# Fitting a nanobody to a MoaD/ThiS family protein

A lone tryptophan sits on one strand of our target, a MoaD/ThiS family protein from a Deltaproteobacteria bacterium. Nearby run hydrophobic strands that end in a glycine tail. The binder is a 120-residue nanobody.

Target sequence: MLVRVEFVGLPELRKAAGSREISLELRNTTLGGLIGELERLHGPIARRSLLAPDGAQVDQSIQVLRNGSEWLSREDLGAPLRSGDRITFMLMVAGG

Starting nanobody: QVQLQESGGGSVQAGGSLRLSCVASGSTSGIYAIDWYRQAPGKQRELVAGILSDGRTAYGDFVKGRFTISRDNAKNTVYLQMDSLKPEDTAVYYCAALTLSESDILYVYWGHGTQVTVSS

Predicted starting complex, target first:
Amino acid sequence: MLVRVEFVGLPELRKAAGSREISLELRNTTLGGLIGELERLHGPIARRSLLAPDGAQVDQSIQVLRNGSEWLSREDLGAPLRSGDRITFMLMVAGG
Amino acid sequence: QVQLQESGGGSVQAGGSLRLSCVASGSTSGIYAIDWYRQAPGKQRELVAGILSDGRTAYGDFVKGRFTISRDNAKNTVYLQMDSLKPEDTAVYYCAALTLSESDILYVYWGHGTQVTVSS
Repeated sequence: MLVRVEFVGLPELRKAAGSREISLELRNTTLGGLIGELERLHGPIARRSLLAPDGAQVDQSIQVLRNGSEWLSREDLGAPLRSGDRITFMLMVAGG
Repeated sequence: QVQLQESGGGSVQAGGSLRLSCVASGSTSGIYAIDWYRQAPGKQRELVAGILSDGRTAYGDFVKGRFTISRDNAKNTVYLQMDSLKPEDTAVYYCAALTLSESDILYVYWGHGTQVTVSS
């Protein structure tokens, strides 16, 4: 399954991936599978950047957007992805 | 350094409609998105809707087509049209501006919130 991944506000992970947007071939076609593939390809920075410390869900400071129109639950790493999906990970930092 | 001012909250009966407004001022260059969040007492703040700087819109799945986000660039204002309101929609609604720095850090700035109360 082919998906695209975009990183917003994640400069270390963008640098590790080499691009703001990348394409991935997934065997495990869930949100958790996507994050696992990012870790396999780009090292532990992916897990450290995207997952809560216990690894059971997406970190509370991360929003996950599908196709620019739907937020995915941080708590559901089992959420299924579809071929051609574009998944955006956004790290938010308090302003001011 | 973005300032946000919400308005348009109030009380309405179930099935009714409200339109929230969010006016952005200050250093508005670099805004990546303007979002609406809501927080009910005792609950975590949750994403309701967002509009990206390129015009794309996104919604939480609980919205189910009942709310519409839009933008008037001439007034630097983002609107949330809320239709078919339910008592479960009762919350303080917050506008948030997401700004992307030159260092690729996404900062969030919050408005003060506006109360929406939906009675059965």

Every structure and binding effect here is computed, not measured. Numbering is sequential along each chain, with no antibody scheme applied. Replacements are always in the binder, and each variant is compared with the baseline, the best design so far.

## 1. V108F

Problem: What happens when V108F puts an aromatic ring into CDR3?

Solution: Predicted affinity falls sharply. Binder V108 rests against target M92, and its backbone hydrogen-bonds to target V93 and G95. With phenylalanine, the complex cannot be modelled reliably. The ring may be too bulky for such close backbone pairing.

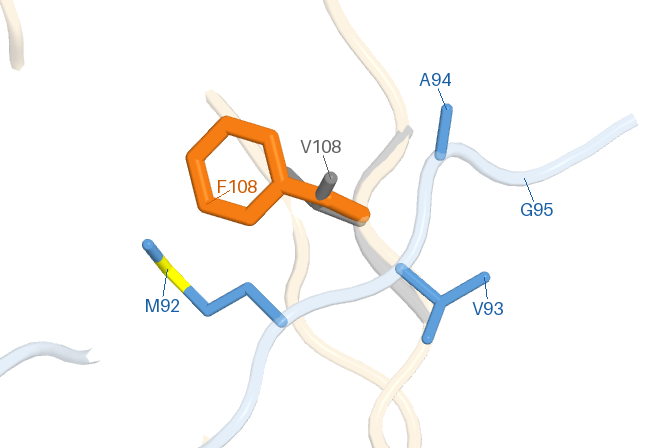
V108F near target M92, V93 and G95, with the old side chain gray, the new one orange and target residues blue. Dashes in these pictures mark polar contacts in a single prediction; the text follows the consensus of the predictions, so the two can differ.

## 2. Y32W

Problem: How does Y32W, a larger aromatic in CDR1, fare?

Solution: It scores below the baseline. The tyrosine touches target V8, whereas tryptophan meets target M90, and binder L106 also loses V8. The new contact apparently does not repay those losses.

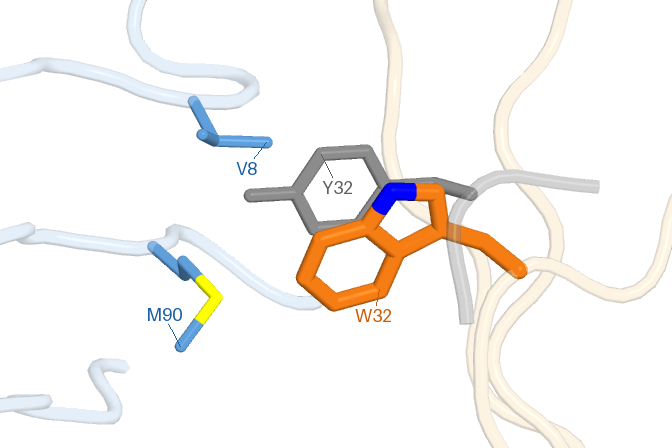
Y32W with target V8 and M90.

## 3. Y32L

Problem: What about Y32L, which is hydrophobic without a ring?

Solution: This variant is predicted to bind far more weakly. No dependable binding arrangement emerges. With tryptophan also unfavorable, the space beside target V8 seems to suit tyrosine's particular size and flat shape.

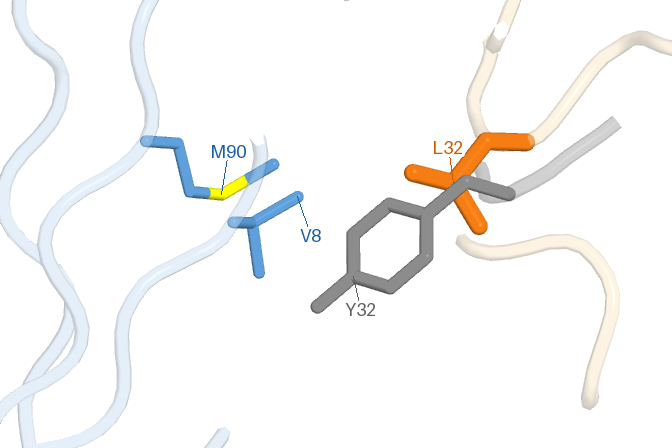
Y32L with target V8 and M90.

## 4. G50A and V108F

Problem: What follows when G50A in CDR2 accompanies V108F?

Solution: The predicted effect is strongly negative. Binder G50 only grazes target W71, and the variant's placement is uncertain. V108F alone gives a similar result, so we learn only that the added methyl group does not rescue it.

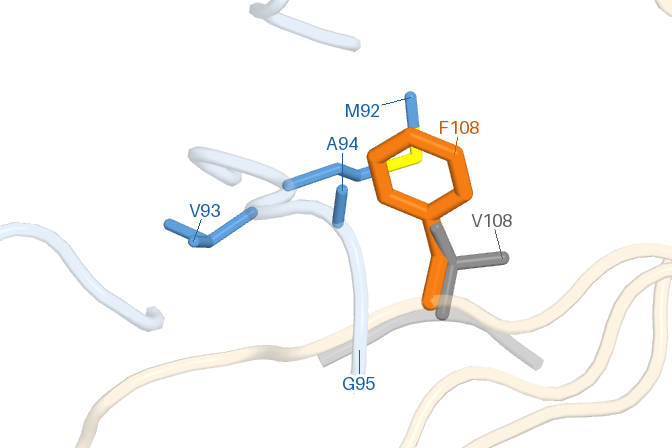
V108F with target M92, V93 and G95.

## 5. Y107T and Y109T

Problem: What do Y107T and Y109T, two small polar replacements in CDR3, do?

Solution: Predicted affinity falls. Binder Y107 lies against target V93 and G95, and binder Y109 against G95. Glycine leaves its backbone exposed for a flat ring to cover, which threonine probably does less well. The variant has no reliable modelled position, and the two effects cannot be separated.

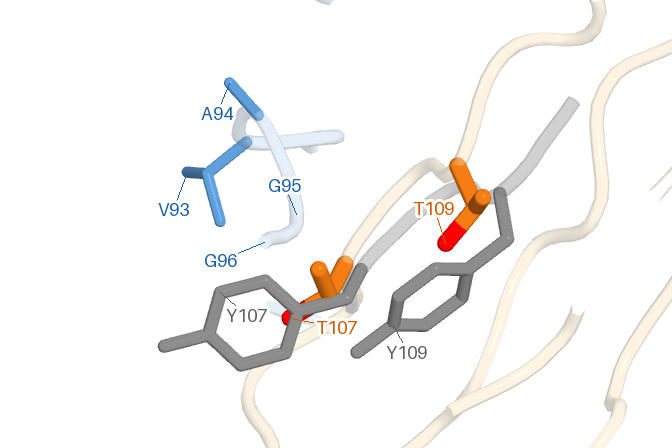
Y107T and Y109T along target V93 to G96.

## 6. L106P and V108R

Problem: How does CDR3 respond to L106P with V108R?

Solution: The pair scores far below the baseline. Binder L106 touches target V8 and L91 and, like V108, pairs its backbone with target V93. Proline lacks an amide hydrogen to donate, while arginine would bring charge beside target M92. Either could explain why no convincing complex appears.

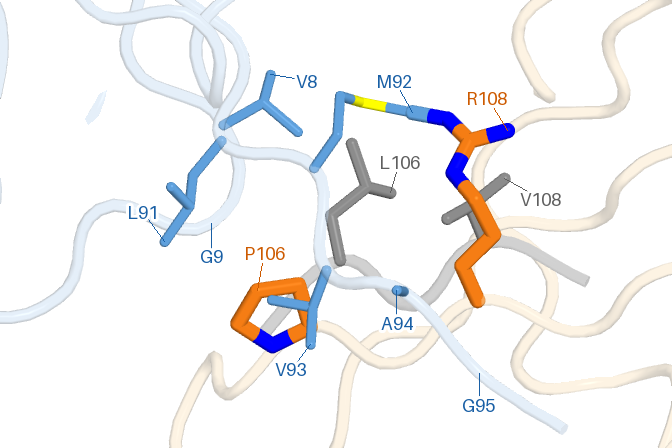
L106P and V108R with target V8, L91, M92, V93 and G95.

## 7. L100V

Problem: What does shortening a CDR3 side chain with L100V do?

Solution: Predicted affinity drops steeply. Binder L100 only brushes target V8 and G9, yet the valine variant cannot be placed with confidence. Those light contacts do not explain the result; perhaps leucine helps shape the loop.

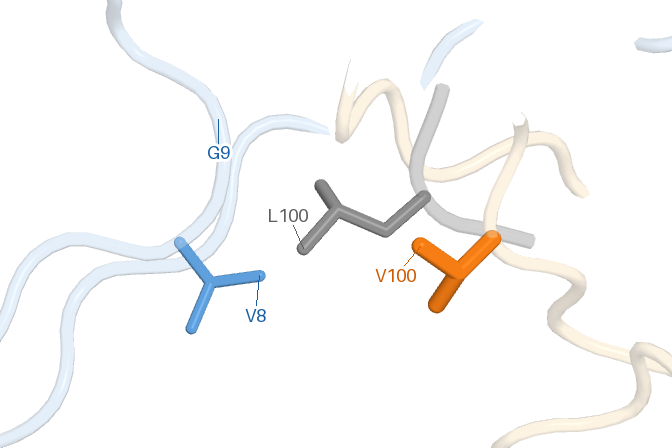
L100V with target V8 and G9.

## 8. L100E and D104E

Problem: What comes of two glutamates in CDR3, L100E and D104E?

Solution: Much weaker binding is predicted, with no trustworthy geometry. Binder D104 forms a salt bridge with target R14, and glutamate keeps the charge but changes its reach. L100E would put charge near the nonpolar target V8. Either or both may be responsible.

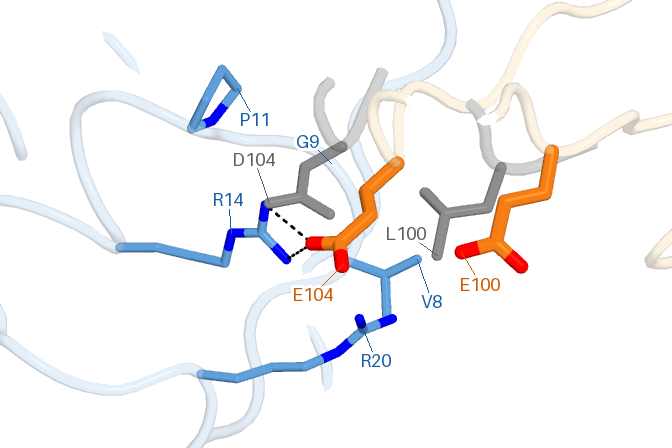
L100E and D104E with target V8, G9 and R14.

## 9. Y32L and Y109L

Problem: How do two leucines for tyrosines, Y32L and Y109L, compare?

Solution: They score far below the baseline. The rings that meet target V8 and G95 are gone, and the binding mode is unresolved. Y32L is very costly alone, so we cannot judge Y109L.

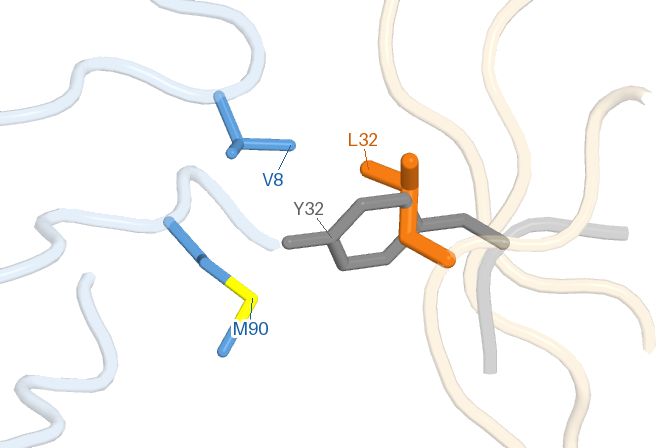
Y32L beside target V8 and M90.

## 10. I34T and T99V

Problem: What is the effect of I34T in CDR1 with T99V in CDR3?

Solution: Predicted affinity rises, and this variant becomes the baseline. Neither position contacts the target consistently, before or after. Elsewhere, binder D104 gains a hydrogen bond to the backbone of target G9, while binder L106 loses target V8. The replacements may adjust how the loops sit, but contacts do not establish the cause.

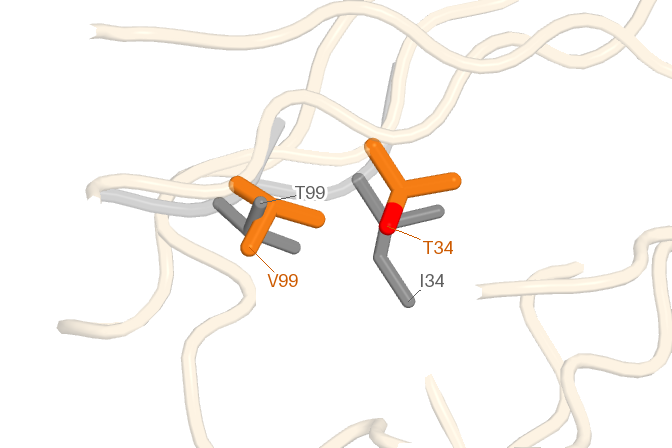
I34T and T99V, with no target residue close enough to draw.

## 11. D35N and V108G

Problem: Where do D35N in CDR1 and V108G in CDR3 leave us?

Solution: Predicted affinity is essentially unchanged, so the baseline stays. Binder D35 hydrogen-bonds to target Q63, whereas asparagine only skims Q63 and W71. G108 loses target M92 but keeps the backbone bonds to V93 and G95, and binder I105 loses V93.

Gains elsewhere may compensate: binder Y37 settles against target Q63, while the backbones of binder A58 and Y59 hydrogen-bond to target W71 and S69, respectively. At position 108, the backbone seems to matter more than the side-chain contact.

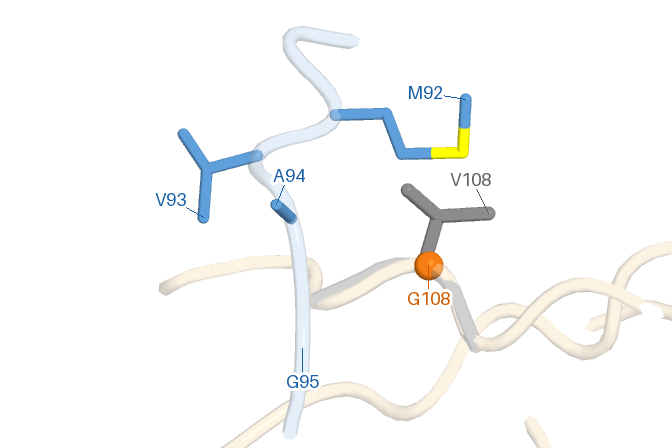
V108G with target M92, V93 and G95.

## 12. R56S and Y59L

Problem: What do R56S and Y59L do in CDR2?

Solution: The variant is predicted to bind more tightly and becomes the baseline. Binder R56 lies against target G68, which serine hardly reaches. Position 59 touches target S69 and W71 lightly either way, and binder L106 regains target V8. In the starting model, R56 is near the like-charged target R86, so removing its charge may help, although neither replacement is tested alone.

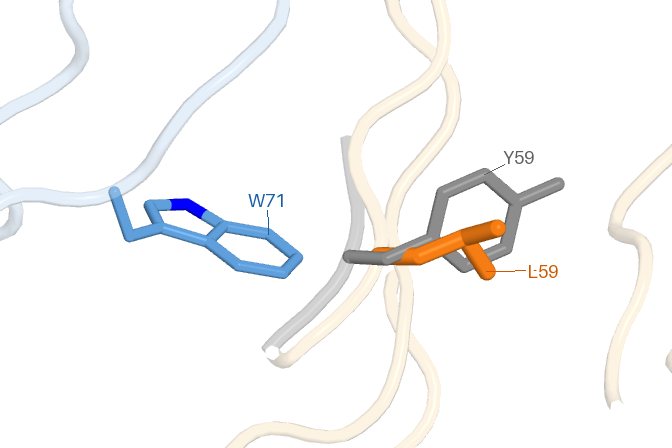
Y59L beside target W71.

## 13. D104W and Y109A

Problem: How does CDR3 take D104W together with Y109A?

Solution: The predicted effect is large and negative. Tryptophan cannot form the salt bridge with target R14, and alanine offers no ring to cover target G95. Both losses are plausible causes, but the complex is too uncertain to tell.

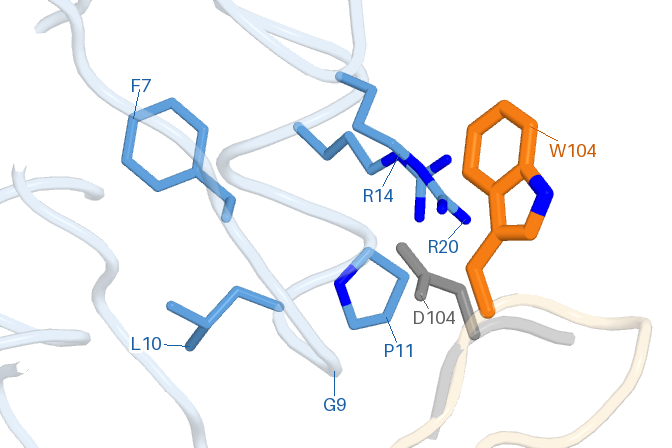
D104W near target G9, P11 and R14.

## 14. A58D and S103M

Problem: What happens with A58D in CDR2 and S103M in CDR3?

Solution: Predicted affinity falls a long way, and no credible arrangement is found. Binder A58 nestles against target S69 and W71, while binder S103 just reaches target P11. Aspartate may be hard to bury there, close to the acidic target E70, though methionine could also contribute.

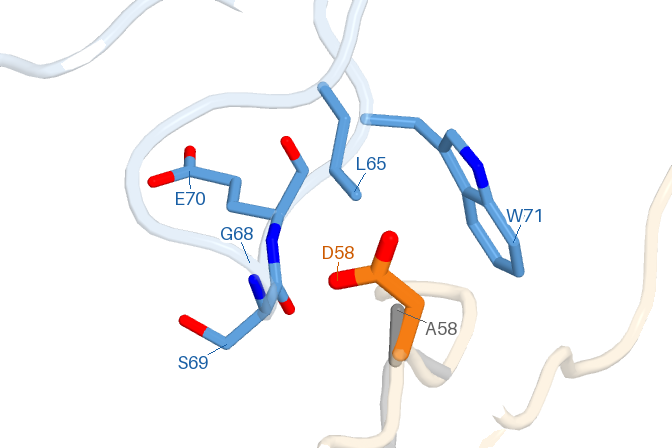
A58D laid onto the earlier design's pose, with target S69, E70 and W71.

## 15. I105L and V108M

Problem: What about two hydrophobic exchanges in CDR3, I105L and V108M?

Solution: This variant scores below the baseline. Position 105 moves from target V93 to P11, while M108 keeps valine's contacts. Binder L106 trades target L91 for M92, and binder S56 gains target G68. Binder D35 and L47 lose their hydrogen bond and packing, respectively, with target Q63. A shift across the interface may cost more than it gains.

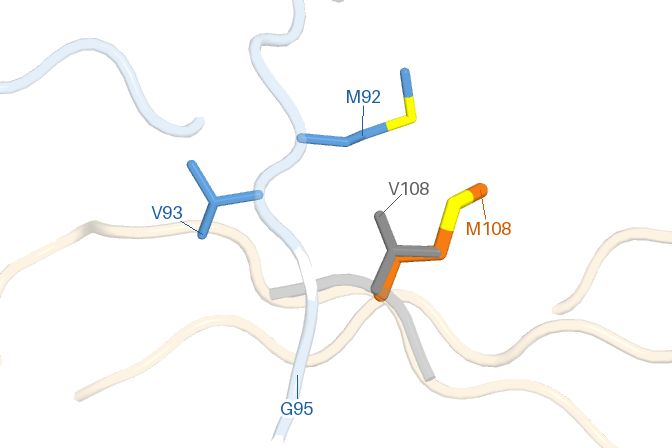
V108M with target M92, V93 and G95.

## 16. A33M

Problem: What does lengthening a CDR1 side chain with A33M do?

Solution: The predicted effect is positive, and the replacement is kept. Alanine has no consistent target contact, but methionine reaches target W71 and M90. Its flexible, nonpolar chain probably fills space between them, outweighing the contact that binder V108 loses with target M92.

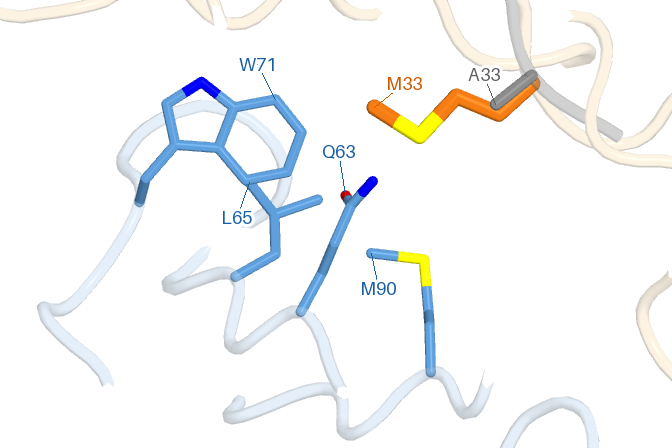
A33M with target Q63, L65, W71 and M90.

## What this target wants

The best design carries A33M, I34T, R56S, Y59L and T99V. It is predicted to bind far more tightly than the starting nanobody, and its interface is modelled with confidence.

Final nanobody: QVQLQESGGGSVQAGGSLRLSCVASGSTSGIYMTDWYRQAPGKQRELVAGILSDGSTALGDFVKGRFTISRDNAKNTVYLQMDSLKPEDTAVYYCAALVLSESDILYVYWGHGTQVTVSS

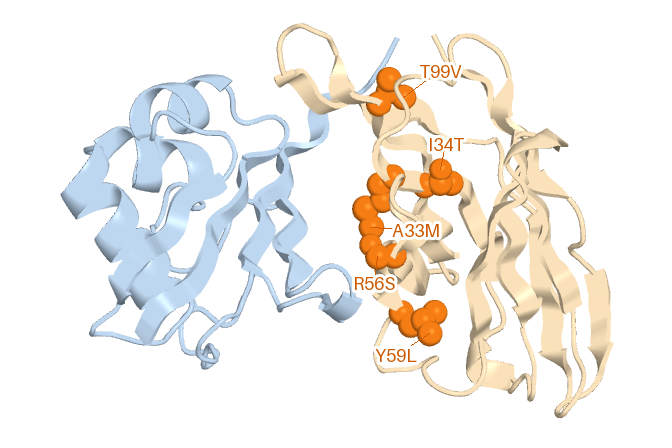
The final complex, with the target pale blue, the binder pale orange and side chains that differ from the start as orange spheres.

The predictions favor a CDR3 whose backbone pairs with target V93 and G95 through binder L106 and a compact residue at 108. Around that pairing, they favor keeping binder I105 against target P11 and V93, tyrosines at 107 and 109 over the tail, L98 against target M92, and L100 beside target V8. Binder D104 supplies the negative charge for target R14.

On the neighboring surface, the models favor tyrosine at binder 32 against target V8 and M90, and methionine at 33 reaching target W71 and M90. Binder L47 and the small A58 also meet W71, binder L52 covers target L65, and binder D35 and Y37 hydrogen-bond to target Q63. T34 with V99, and S56 with L59, are supported only as pairs.

The predictions argue against phenylalanine at 108, leucine or tryptophan at 32, and valine at 100. Less certainly, because these come with other replacements, they discourage proline at 106, new charges at 58, 100 or 108, changes to D104, and removing the CDR3 tyrosines.